Reading substitutions in a minibinder against NADH dehydrogenase

The starting design is a 64-residue minibinder that lays two helices and their connecting loop against its target, NADH dehydrogenase.

Starting design: MSAEERFFRKNFRQVKELTLEVAEKDKYEPSEEDWIKVGENTWRFVLGGEMPDEYKEVVRELVS

Target: MKTLILGAGYAGLATATKLKPTPGLEALLIDQNPYHTFETRLHEAAAHNTPVTLPILPLLRGTGVHFEQASVENVNVDEREVKLKDGRVLTYDKLVVALGSVTNFYRIPGLAEHAAELKQLSDADEIFNFINRVYSSDYQGNRDIVVGGAGLTGVELVTELAQRAEVLSRERGLPPVQIYLVEAGPKILPVLDDALRAKAEKTLRDYGIHILVGHRITSAAADSVTVQTQDGQEQVIPAGKIIWTGGIQARNIVQGEHLEKGPGGRIAVDEYLRAKNYPDVFVIGDMGLALNQEGKPVPTTAQHAGQQGRLTGKNLMRLAKGEPLEPYEPTTLGEFVSLGGLMAVGWMKLPWNQKLAITGGLAHVMKRASEWRWRASID

Predicted starting complex, target first:
């Protein structure tokens, strides 16, 4: 059973590292990079140059999974073919599509051309280089940073950038750069309860971050963004760096006449995470549209990607042994957002359908420990 | 005591205190089974994977 696993992010790597040598199972993991990136820690790399990668090959020891560094150009599930950017065409008996998501710029004029992203290590390096460069004595441009989107990624990024800016300001004797967090909706962190959001807002304001809710970015230029308020007023915000974290969409590289796609371009899957109408194709992580028991989309999180990857690895081995597949039962145990330093906010599920709100040092420990356990689970 | 056990105990004590505050507000008295589930979820967050069965006794000790 020739199996291709496309992508070594959270879902694909969880699939590969779950495997063990199994008679009748031949597995190849394909990723454009020779390393796995801790995407949930990219904000730390962007602000502090924190190491956030691990080499893939050592993680595959004992799994029987082979690795190839290559970039996928497209997948044709009707022809059962994976085309690589180097011109090679691979075929498969089973396919795991785990190529993640890309930034969604919503066709906002100038945004894709002028805004940095935060999806890969090179994005973090670009941001890190910028914040250090604006504190050099010979820098002549605008020093201010605009971050679009106030979800988990945007909030985590601005808090780490503000802390880094404060350190650099003290070391270099220059005023701190100004950081603007721009959100089209009325609230930052819309998925959090009001009490947790209020704590996060206070923390961001204490860091000196300018929170602009109800401000939609309508265009970007090299040195500014234009925002529109709810009452239709336009305002230009000058910036030396524009960073967009305001949305993601599924990578659009899978073709098939009978594929079904839903919101964000995510491919509809059955209870075993197989693309509808294509039982040999698993679609997991940000590209798959798994549903919970209420028929609602499972969120695109590292937590859910890891669950889906581990199940898929198990089911591949079951297929090789002629055993029935196990269905996906998604679990949301909680959610934590880092607010820089030793501060975080979040919640944990209680047995009687309540959320345990957690803030401060305990939330920080829970956030950090879950990241360390992800590393342990793939090692 | 192992580093793993010390880390779990430290974090679970804080979770327990917060859980009691929620339970009091809800006028709910957590059962032993509830506390084991709280322990299991704490373990999953701070250590990952499934809580070993021997830690059920640790949870019982800490909530008694």
């Amino acid at each position: 059973m020739k199996t291709l696993i496309l992508g070594a992010g959270y879902a694909g790597l969880a699939t590969a590292t779950k495997l063990k040598p199994t008679p009748g199972l031949e597995a190849l993991l394909i990723d454009q990079n020779p390393y796995h990136t801790f995407e949930t820690r990219l904000h730390e790399a962007a602000a502090h140059n924190t190491p956030v990668t691990l080499p893939i090959l050592p993680l595959l020891r004992g799994t029987g999974v082979h690795f190839e560094q290559a970039s996928v150009e497209n997948v044709n599930v009707d022809e059962r073919e994976v085309k690589l950017k180097d011109g090679r065409v691979l075929t498969y008996d089973k396919l795991v599509v785990a190529l993640g998501s890309v930034t969604n710029f919503y066709r906002i004029p100038g945004l894709a051309e002028h805004a940095a992203e935060l999806k890969q290590l090179s994005d973090a390096d670009e941001i890190f280089n910028f914040i250090n460069r604006v504190y050099s004595s010979d820098y002549q441009g605008n020093r201010d940073i605009v971050v679009g989107g106030a979800g988990l990624t945007g909030v985590e990024l601005v808090t780490e950038l503000a802390q880094r800016a404060e350190v650099l300001s003290r070391e270099r004797g220059l005023p701190p750069v100004q950081i603007y967090l721009v959100e089209a909706g009325p609230k930052i962190l819309p998925v959090l309860d009001d009490a947790l959001r209020a704590k996060a807002e206070k923390t961001l304001r204490d860091y000196g971050i300018h929170i602009l809710v109800g401000h939609r970015i309508t265009s970007a230029a090299a040195d500014s963004v234009t925002v529109q308020t709810q009452d239709g007023q336009e305002q230009v915000i000058p910036a030396g760096k524009i960073i967009w974290t305001g949305g993601i969409q599924a990578r659009n590289i899978v073709q098939g006449e009978h594929l079904e796609k839903g919101p964000g371009g995510r491919i509809a899957v059955d209870e075993y995470l197989r693309a509808k109408n294509y039982p040999d194709v698993f679609v997991i992580g940000d590209m798959g549209l798994a549903l919970n028991q209420e028929g609602k989309p499972v969120p695109t999180t590292a937590q859910h990607a890891g669950q889906q990857g581990r199940l898929t690895g198990k089911n591949l081995m079951r297929l090789a042994k002629g055993e029935p597949l196990e269905p996906y039962e998604p679990t949301t145990l909680g959610e934590f957002v880092s607010l820089g330093g030793l501060m975080a906010v979040g919640w944990m599920k209680l047995p009687w359908n309540q959320k345990l709100a957690i803030t401060g040092g305990l939330a920080h420990v829970m956030k950090r420990a879950s990241e360390w356990r992800w590393r342990a689970s793939i090692d | 005591m192992s580093a793993e056990e010390r880390f779990f105990r430290k974090n679970f004590r804080q979770v327990k205190e917060l859980t009691l505050e929620v339970a009091e507000k809800d006028k709910y008295e957590p059962s032993e089974e509830d506390w084991i589930k709280v322990g299991e979820n704490t373990w999953r967050f701070v250590l990952g994977g499934e809580m070993p069965d021997e830690y059920k006794e640790v949870v019982r000790e800490l909530v008694s």

All structures and outcomes here are computed predictions, and none has been checked by experiment.

Along the binder's first helix, Phe7, Asn11, Leu18 and Val22 meet a hydrophobic stretch formed by target Val365, Leu362, Leu356 and Leu350. Binder Thr19, Ala23, Tyr28 and Pro30 gather around target Trp352, to which binder Asp26 makes a hydrogen bond. On the second helix, binder Asp34, Lys37 and Val38 cover target Pro351, while binder Phe45 rests against target Leu333, Gly334, Phe336 and Met348.

Each round makes substitutions in the reference, meaning the best binder so far, and is judged against it. The starting design is the first reference.

Round 1. Does Asp34→Thr hurt binding?

Prediction: Yes, it hurts binding severely. Binder Asp34 lies against target Pro351, but with threonine there the binder cannot be placed reliably. A side chain that branches close to the backbone may suit this part of the second helix poorly, though the contacts do not establish a cause. The reference stays.

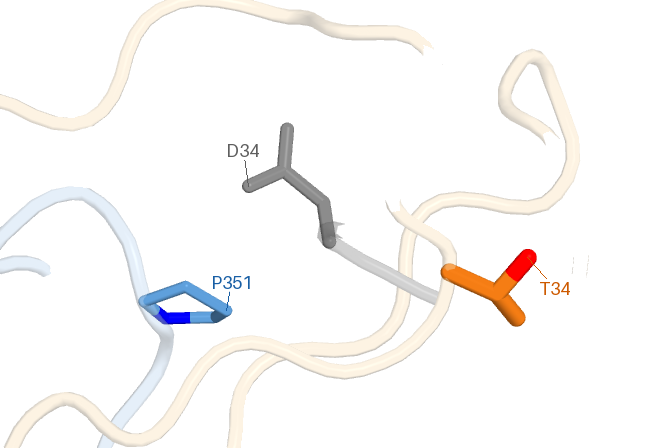
Asp34→Thr is overlaid on the earlier pose near target Pro351, with the old side chain gray, the new one orange and the target blue. Dashes in these pictures mark polar contacts in a single prediction; only those that persist from model to model count as bonds in the text.

Round 2. Is Gln14→Lys + Pro30→Leu likely to make the binder stickier toward the target?

Prediction: No, binding is likely about the same. On the first helix, position 14 only grazes target Leu362 as either glutamine or lysine. In the loop, leucine takes over proline's contact with target Trp352, plausibly trading one nonpolar surface for another. Neither substitution is kept.

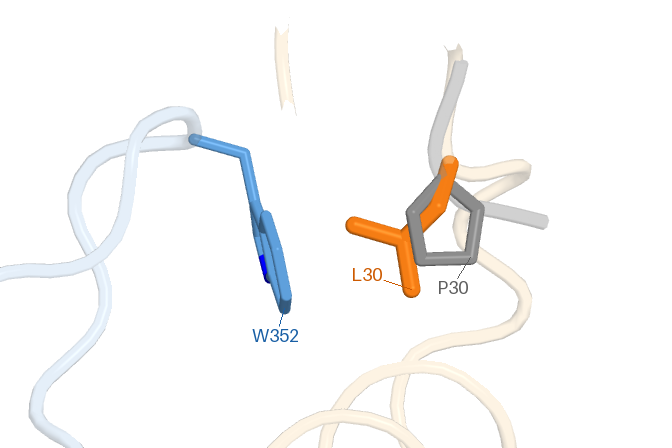
Pro30→Leu is shown beside target Trp352.

Round 3. Is complex formation favoured or disfavoured by Val22→Phe + Leu47→Trp?

Prediction: Strongly disfavoured. Binder Val22 sits against target Leu350, and binder Leu47, on the second helix, just brushes target Arg373. With both enlarged, no dependable binding arrangement emerges. Phenylalanine may crowd a space that fits valine, but either substitution could be responsible, and both are dropped.

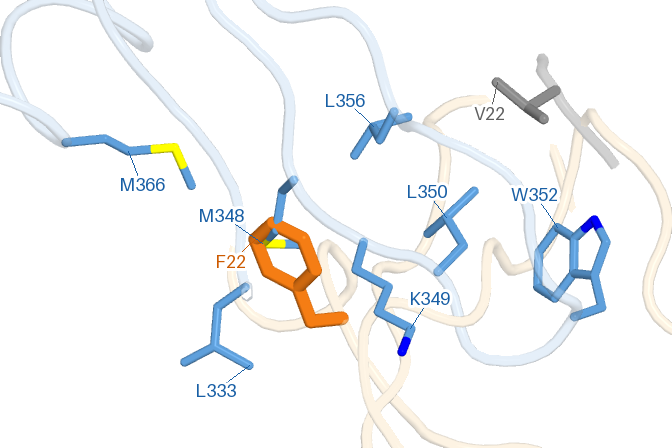
Val22→Phe is overlaid on the earlier pose among target residues including Leu350, Trp352 and Leu356.

Round 4. Does Lys37→Glu hurt binding?

Prediction: No, it helps. Both side chains reach from the second helix to target Pro351, so that contact does not explain the gain. A negative charge may be more welcome than a positive one near target Lys349. Glu37 joins the reference.

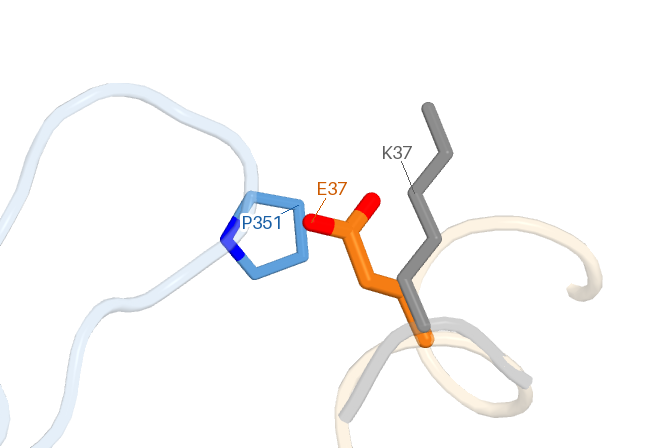
Lys37→Glu is shown beside target Pro351.

Round 5. Is Tyr28→Gln + Gly48→Phe likely to make the binder stickier?

Prediction: No, likely far less sticky. In the reference, binder Tyr28 leans on target Trp352, while binder Gly48, in the loop after the second helix, hardly reaches target Arg373. The variant's position on the target is uncertain. Losing an aromatic partner for the tryptophan could matter, as could losing glycine's backbone freedom. The reference stands.

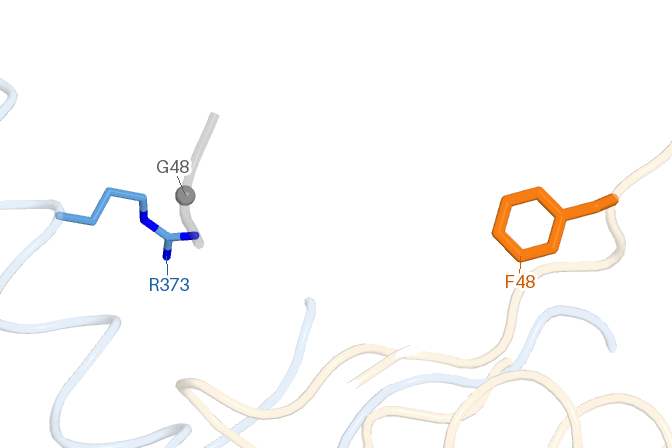
Gly48→Phe is overlaid on the earlier pose near target Arg373.

Round 6. Is complex formation favoured or disfavoured by Asp26→Ser + Leu47→Lys?

Prediction: Disfavoured by a wide margin. Binder Asp26, at the end of the first helix, hydrogen-bonds to target Trp352 and touches target Gln354, whereas binder Leu47 has no consistent partner. The variant finds no convincing fit. Serine may be too short to preserve the hydrogen bond, although the added lysine cannot be ruled out. Neither is carried forward.

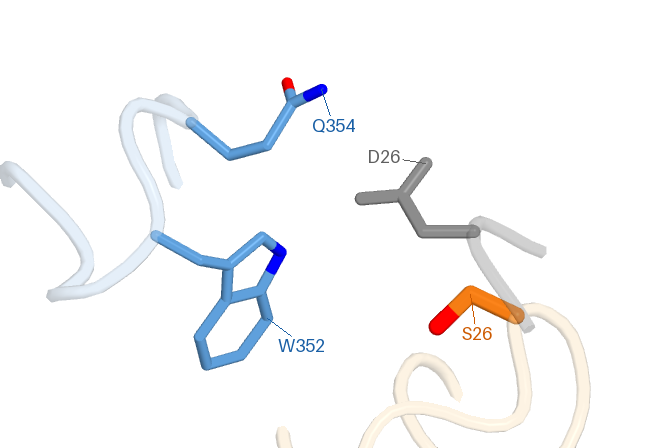
Asp26→Ser is overlaid on the earlier pose beside target Trp352 and Gln354.

Round 7. Does Tyr28→His + Phe45→Met hurt binding?

Prediction: No, the pair helps. Histidine keeps an aromatic ring against target Trp352. Methionine retains phenylalanine's contacts with target Leu333, Phe336, Met348 and Met366, gives up target Gly334, and hydrogen-bonds through its backbone to target Arg373. Binder Gln14, Asp34 and Arg44 also settle against target Leu362, Trp352 and Leu333, respectively. This round alone cannot divide the credit, and both substitutions enter the reference.

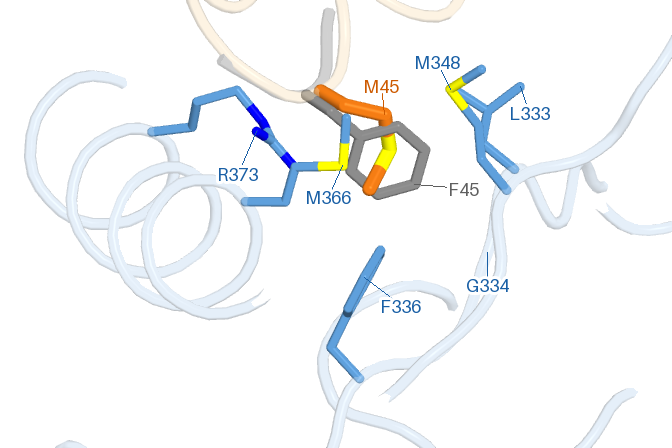
Phe45→Met is shown with target Leu333, Gly334, Phe336, Met348, Met366 and Arg373.

Round 8. Is Ala23→Glu + Asp34→Ala likely to make the binder stickier?

Prediction: No, likely much less sticky. Binder Ala23 and Asp34 both touch target Trp352, and the aspartate also meets target Pro351. Once they are replaced, the complex cannot be modelled with confidence. Glutamate may force bulk and charge against the tryptophan, while alanine removes a polar group at a position already sensitive to threonine. Both are discarded.

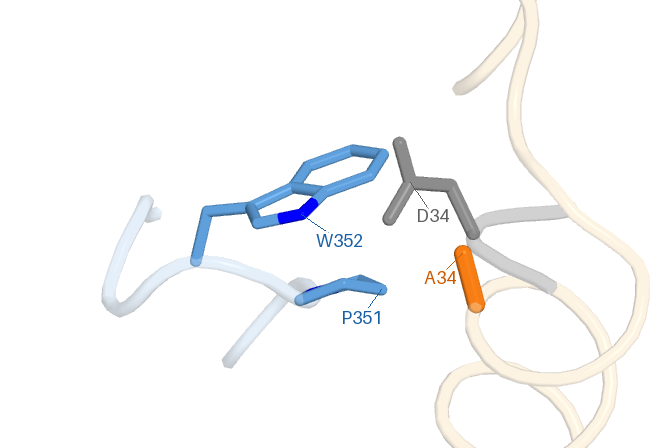
Asp34→Ala is shown with target Pro351 and Trp352.

Round 9. Is complex formation favoured or disfavoured by Leu18→Ala + Asp26→Glu + Val46→Arg?

Prediction: Heavily disfavoured. In the reference, binder Leu18 meets target Leu356, binder Asp26 hydrogen-bonds to target Trp352 and Gln354, and binder Val46, on the second helix, covers target Val365 and Met366. The variant has no reliable placement. Each change is a plausible cause: alanine removes hydrophobic surface, glutamate lengthens a hydrogen-bonding side chain, and arginine brings charge to a greasy patch. The reference is unchanged.

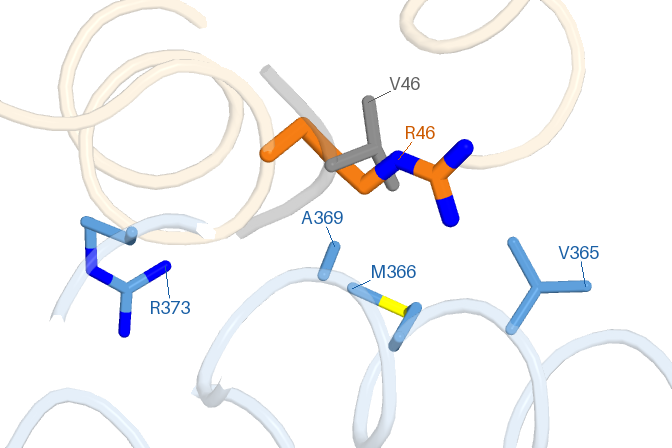
Val46→Arg is shown with target Val365, Met366, Ala369 and Arg373.

Round 10. Does Pro30→Phe + Gly48→Trp hurt binding?

Prediction: Yes, it hurts greatly. Binder Phe30 still meets target Trp352, and binder Trp48 gains contact with target Arg373 and Ala376, although binder Asp34 parts from target Trp352. These contacts hardly explain so large a drop. Proline and glycine may help shape their loops in ways that large aromatic residues cannot, and both stay in the reference.

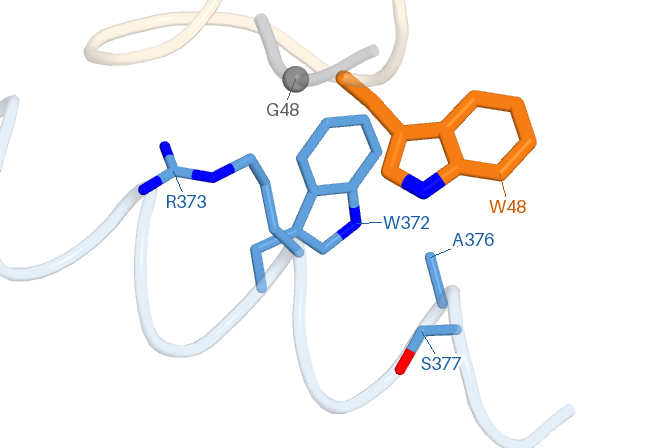
Gly48→Trp is shown with target Trp372, Arg373, Ala376 and Ser377.

Round 11. Is Asp34→Gln + Arg44→Tyr likely to make the binder stickier?

Prediction: Yes, likely stickier. On the second helix, binder Tyr44 preserves arginine's contact with target Leu333 and its backbone hydrogen bond to target Arg373, and now also lies against that target arginine. Replacing a positive charge with a ring may suit such a neighbour. Binder Gln34 holds target Pro351 but loses target Trp352, and binder Asn41 loses its hydrogen bond to the backbone of target Lys349. Both substitutions are carried forward.

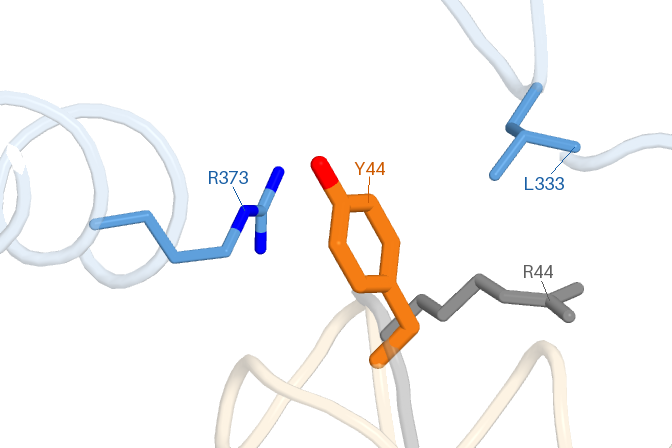
Arg44→Tyr is shown with target Leu333 and Arg373.

Round 12. Is complex formation favoured or disfavoured by His28→Tyr?

Prediction: Disfavoured. This reversal isolates loop position 28 and shows a preference for histidine in the current reference. Either ring contacts target Trp352, so the reason is unclear, though the smaller one may fit more comfortably. Binder His28 stays.

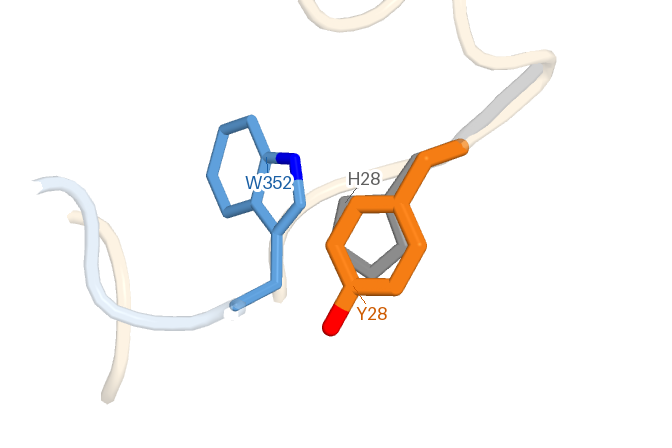
His28→Tyr is shown beside target Trp352.

Round 13. Does Glu4→Lys + Asn11→Gln + Met45→Phe hurt binding?

Prediction: No, together they help. On the first helix, binder Lys4 reaches target Trp374, where glutamate had no lasting contact, and lysine often pairs well with aromatic rings. The longer binder Gln11 spans target Val365 as well as Leu362. Binder Phe45 adds target Leu333 and Gly334 to the patch methionine covered, but loses the backbone hydrogen bond to target Arg373.

Elsewhere, binder Tyr44 leaves target Arg373 and meets target Gln303, binder Asn41 regains its hydrogen bond, and binder Glu50 forms a salt bridge with target Lys18. No single substitution can be credited, and all three join the reference.

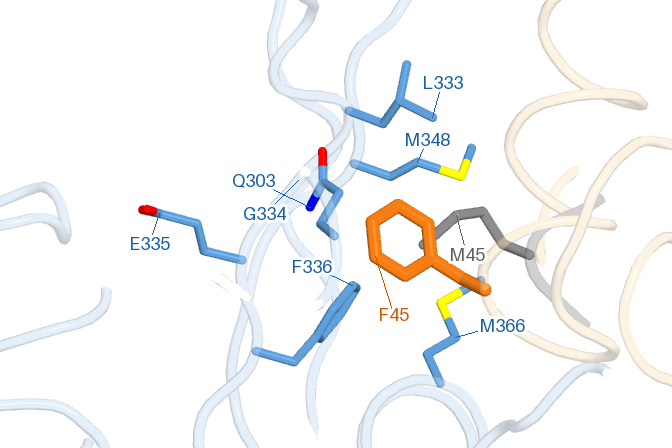
Met45→Phe is shown among target residues including Leu333, Gly334, Phe336, Met348 and Met366.

Round 14. Is Gln34→Asp likely to make the binder stickier?

Prediction: No, likely about unchanged. Either residue rests on target Pro351. Binder Glu37 gains a salt bridge with target Lys349, while binder Thr19 loses touch with target Leu350. The tie suggests that Arg44→Tyr supplied the gain in round 11, though the surrounding design has since changed. The reference keeps Gln34.

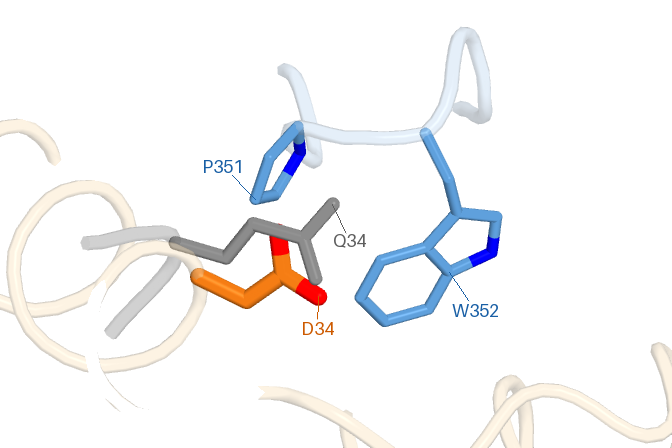
Gln34→Asp is shown with target Pro351 and Trp352.

Round 15. Is complex formation favoured or disfavoured by Asn41→Glu?

Prediction: Strongly disfavoured. From the second helix, binder Asn41 nestles against target Met348 and hydrogen-bonds to the backbone of target Lys349, whereas glutamate only skims this strand. Asparagine's amide can donate a hydrogen bond and a carboxylate cannot, which may explain the loss. Other contacts shift too, with binder Gln11 leaving target Val365 and binder Thr19 leaving target Leu350. The reference keeps Asn41.

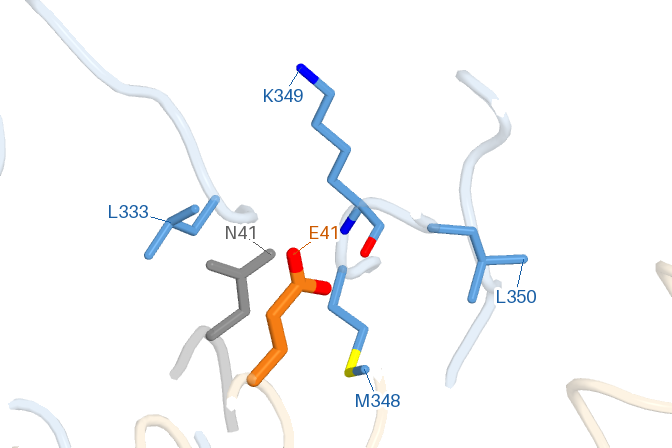
Asn41→Glu is shown with target Leu333, Met348, Lys349 and Leu350.

Round 16. Does Val15→Phe + Asn41→Glu + Thr42→Phe hurt binding?

Prediction: Yes, it hurts badly. Binder Val15, on the first helix, scarcely reaches the target, whereas phenylalanine there meets target Met348, Leu356, Ile358, Leu362 and Met366. Position 42, on the second helix, makes only glancing contact either way. Binder Glu41 again lacks the hydrogen bond to the strand, binder Gln11 loses target Leu362 and Val365, and binder Thr19 loses target Leu350. Since Asn41→Glu is so costly alone, it may account for the result, leaving the value of each phenylalanine unknown. None is kept.

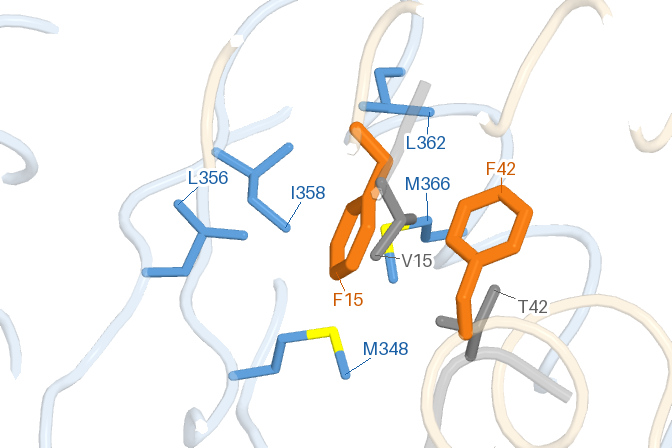
Val15→Phe + Thr42→Phe is shown with target Met348, Leu356, Ile358, Leu362 and Met366.

The best design overall is the reference from round 13, which is predicted to bind far better than the start and has a confidently modelled interface. It differs from the start by Glu4→Lys + Asn11→Gln + Tyr28→His + Asp34→Gln + Lys37→Glu + Arg44→Tyr.

Final design: MSAKERFFRKQFRQVKELTLEVAEKDKHEPSEEQWIEVGENTWYFVLGGEMPDEYKEVVRELVS

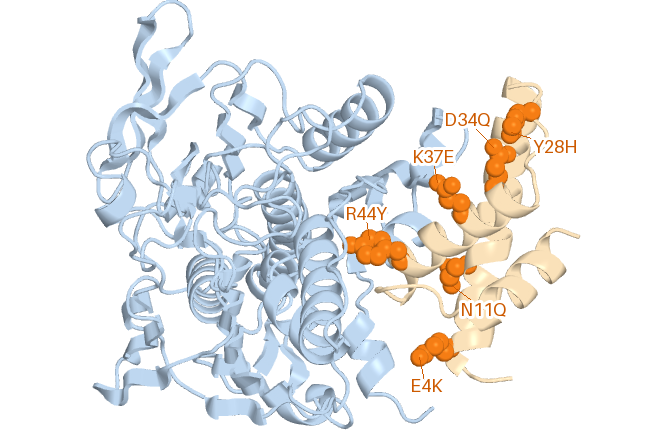
The final complex is shown with the target pale blue, the binder pale orange and the side chains that differ from the start as orange spheres.

Against this target, the predictions favour a binder that wraps the target's Pro351 and Trp352 loop. Single substitutions in the binder support histidine over tyrosine at 28, glutamate over lysine at 37, and aspartate or glutamine at 34. They also support asparagine at 41, where it hydrogen-bonds to the neighbouring target strand.

Evidence from combined substitutions is less direct. It favours nonpolar binder residues on the target's hydrophobic surface, namely Leu18, Val22, a small Ala23, Val46, and phenylalanine or methionine at 45. Around these, the best binder has Asp26 hydrogen-bonding to target Trp352 and Gln354, Tyr44 beside target Leu333, Gln11 across target Leu362 and Val365, and Lys4 against target Trp374.

The predictions argue most clearly against threonine at binder position 34 and glutamate at 41. More tentatively, they discourage charge at 23 or 46, large rings at 22, 30 or 48, and replacing binder Asp26 or Leu47. Extra contact from a bulky side chain is not enough on its own to expect stronger binding.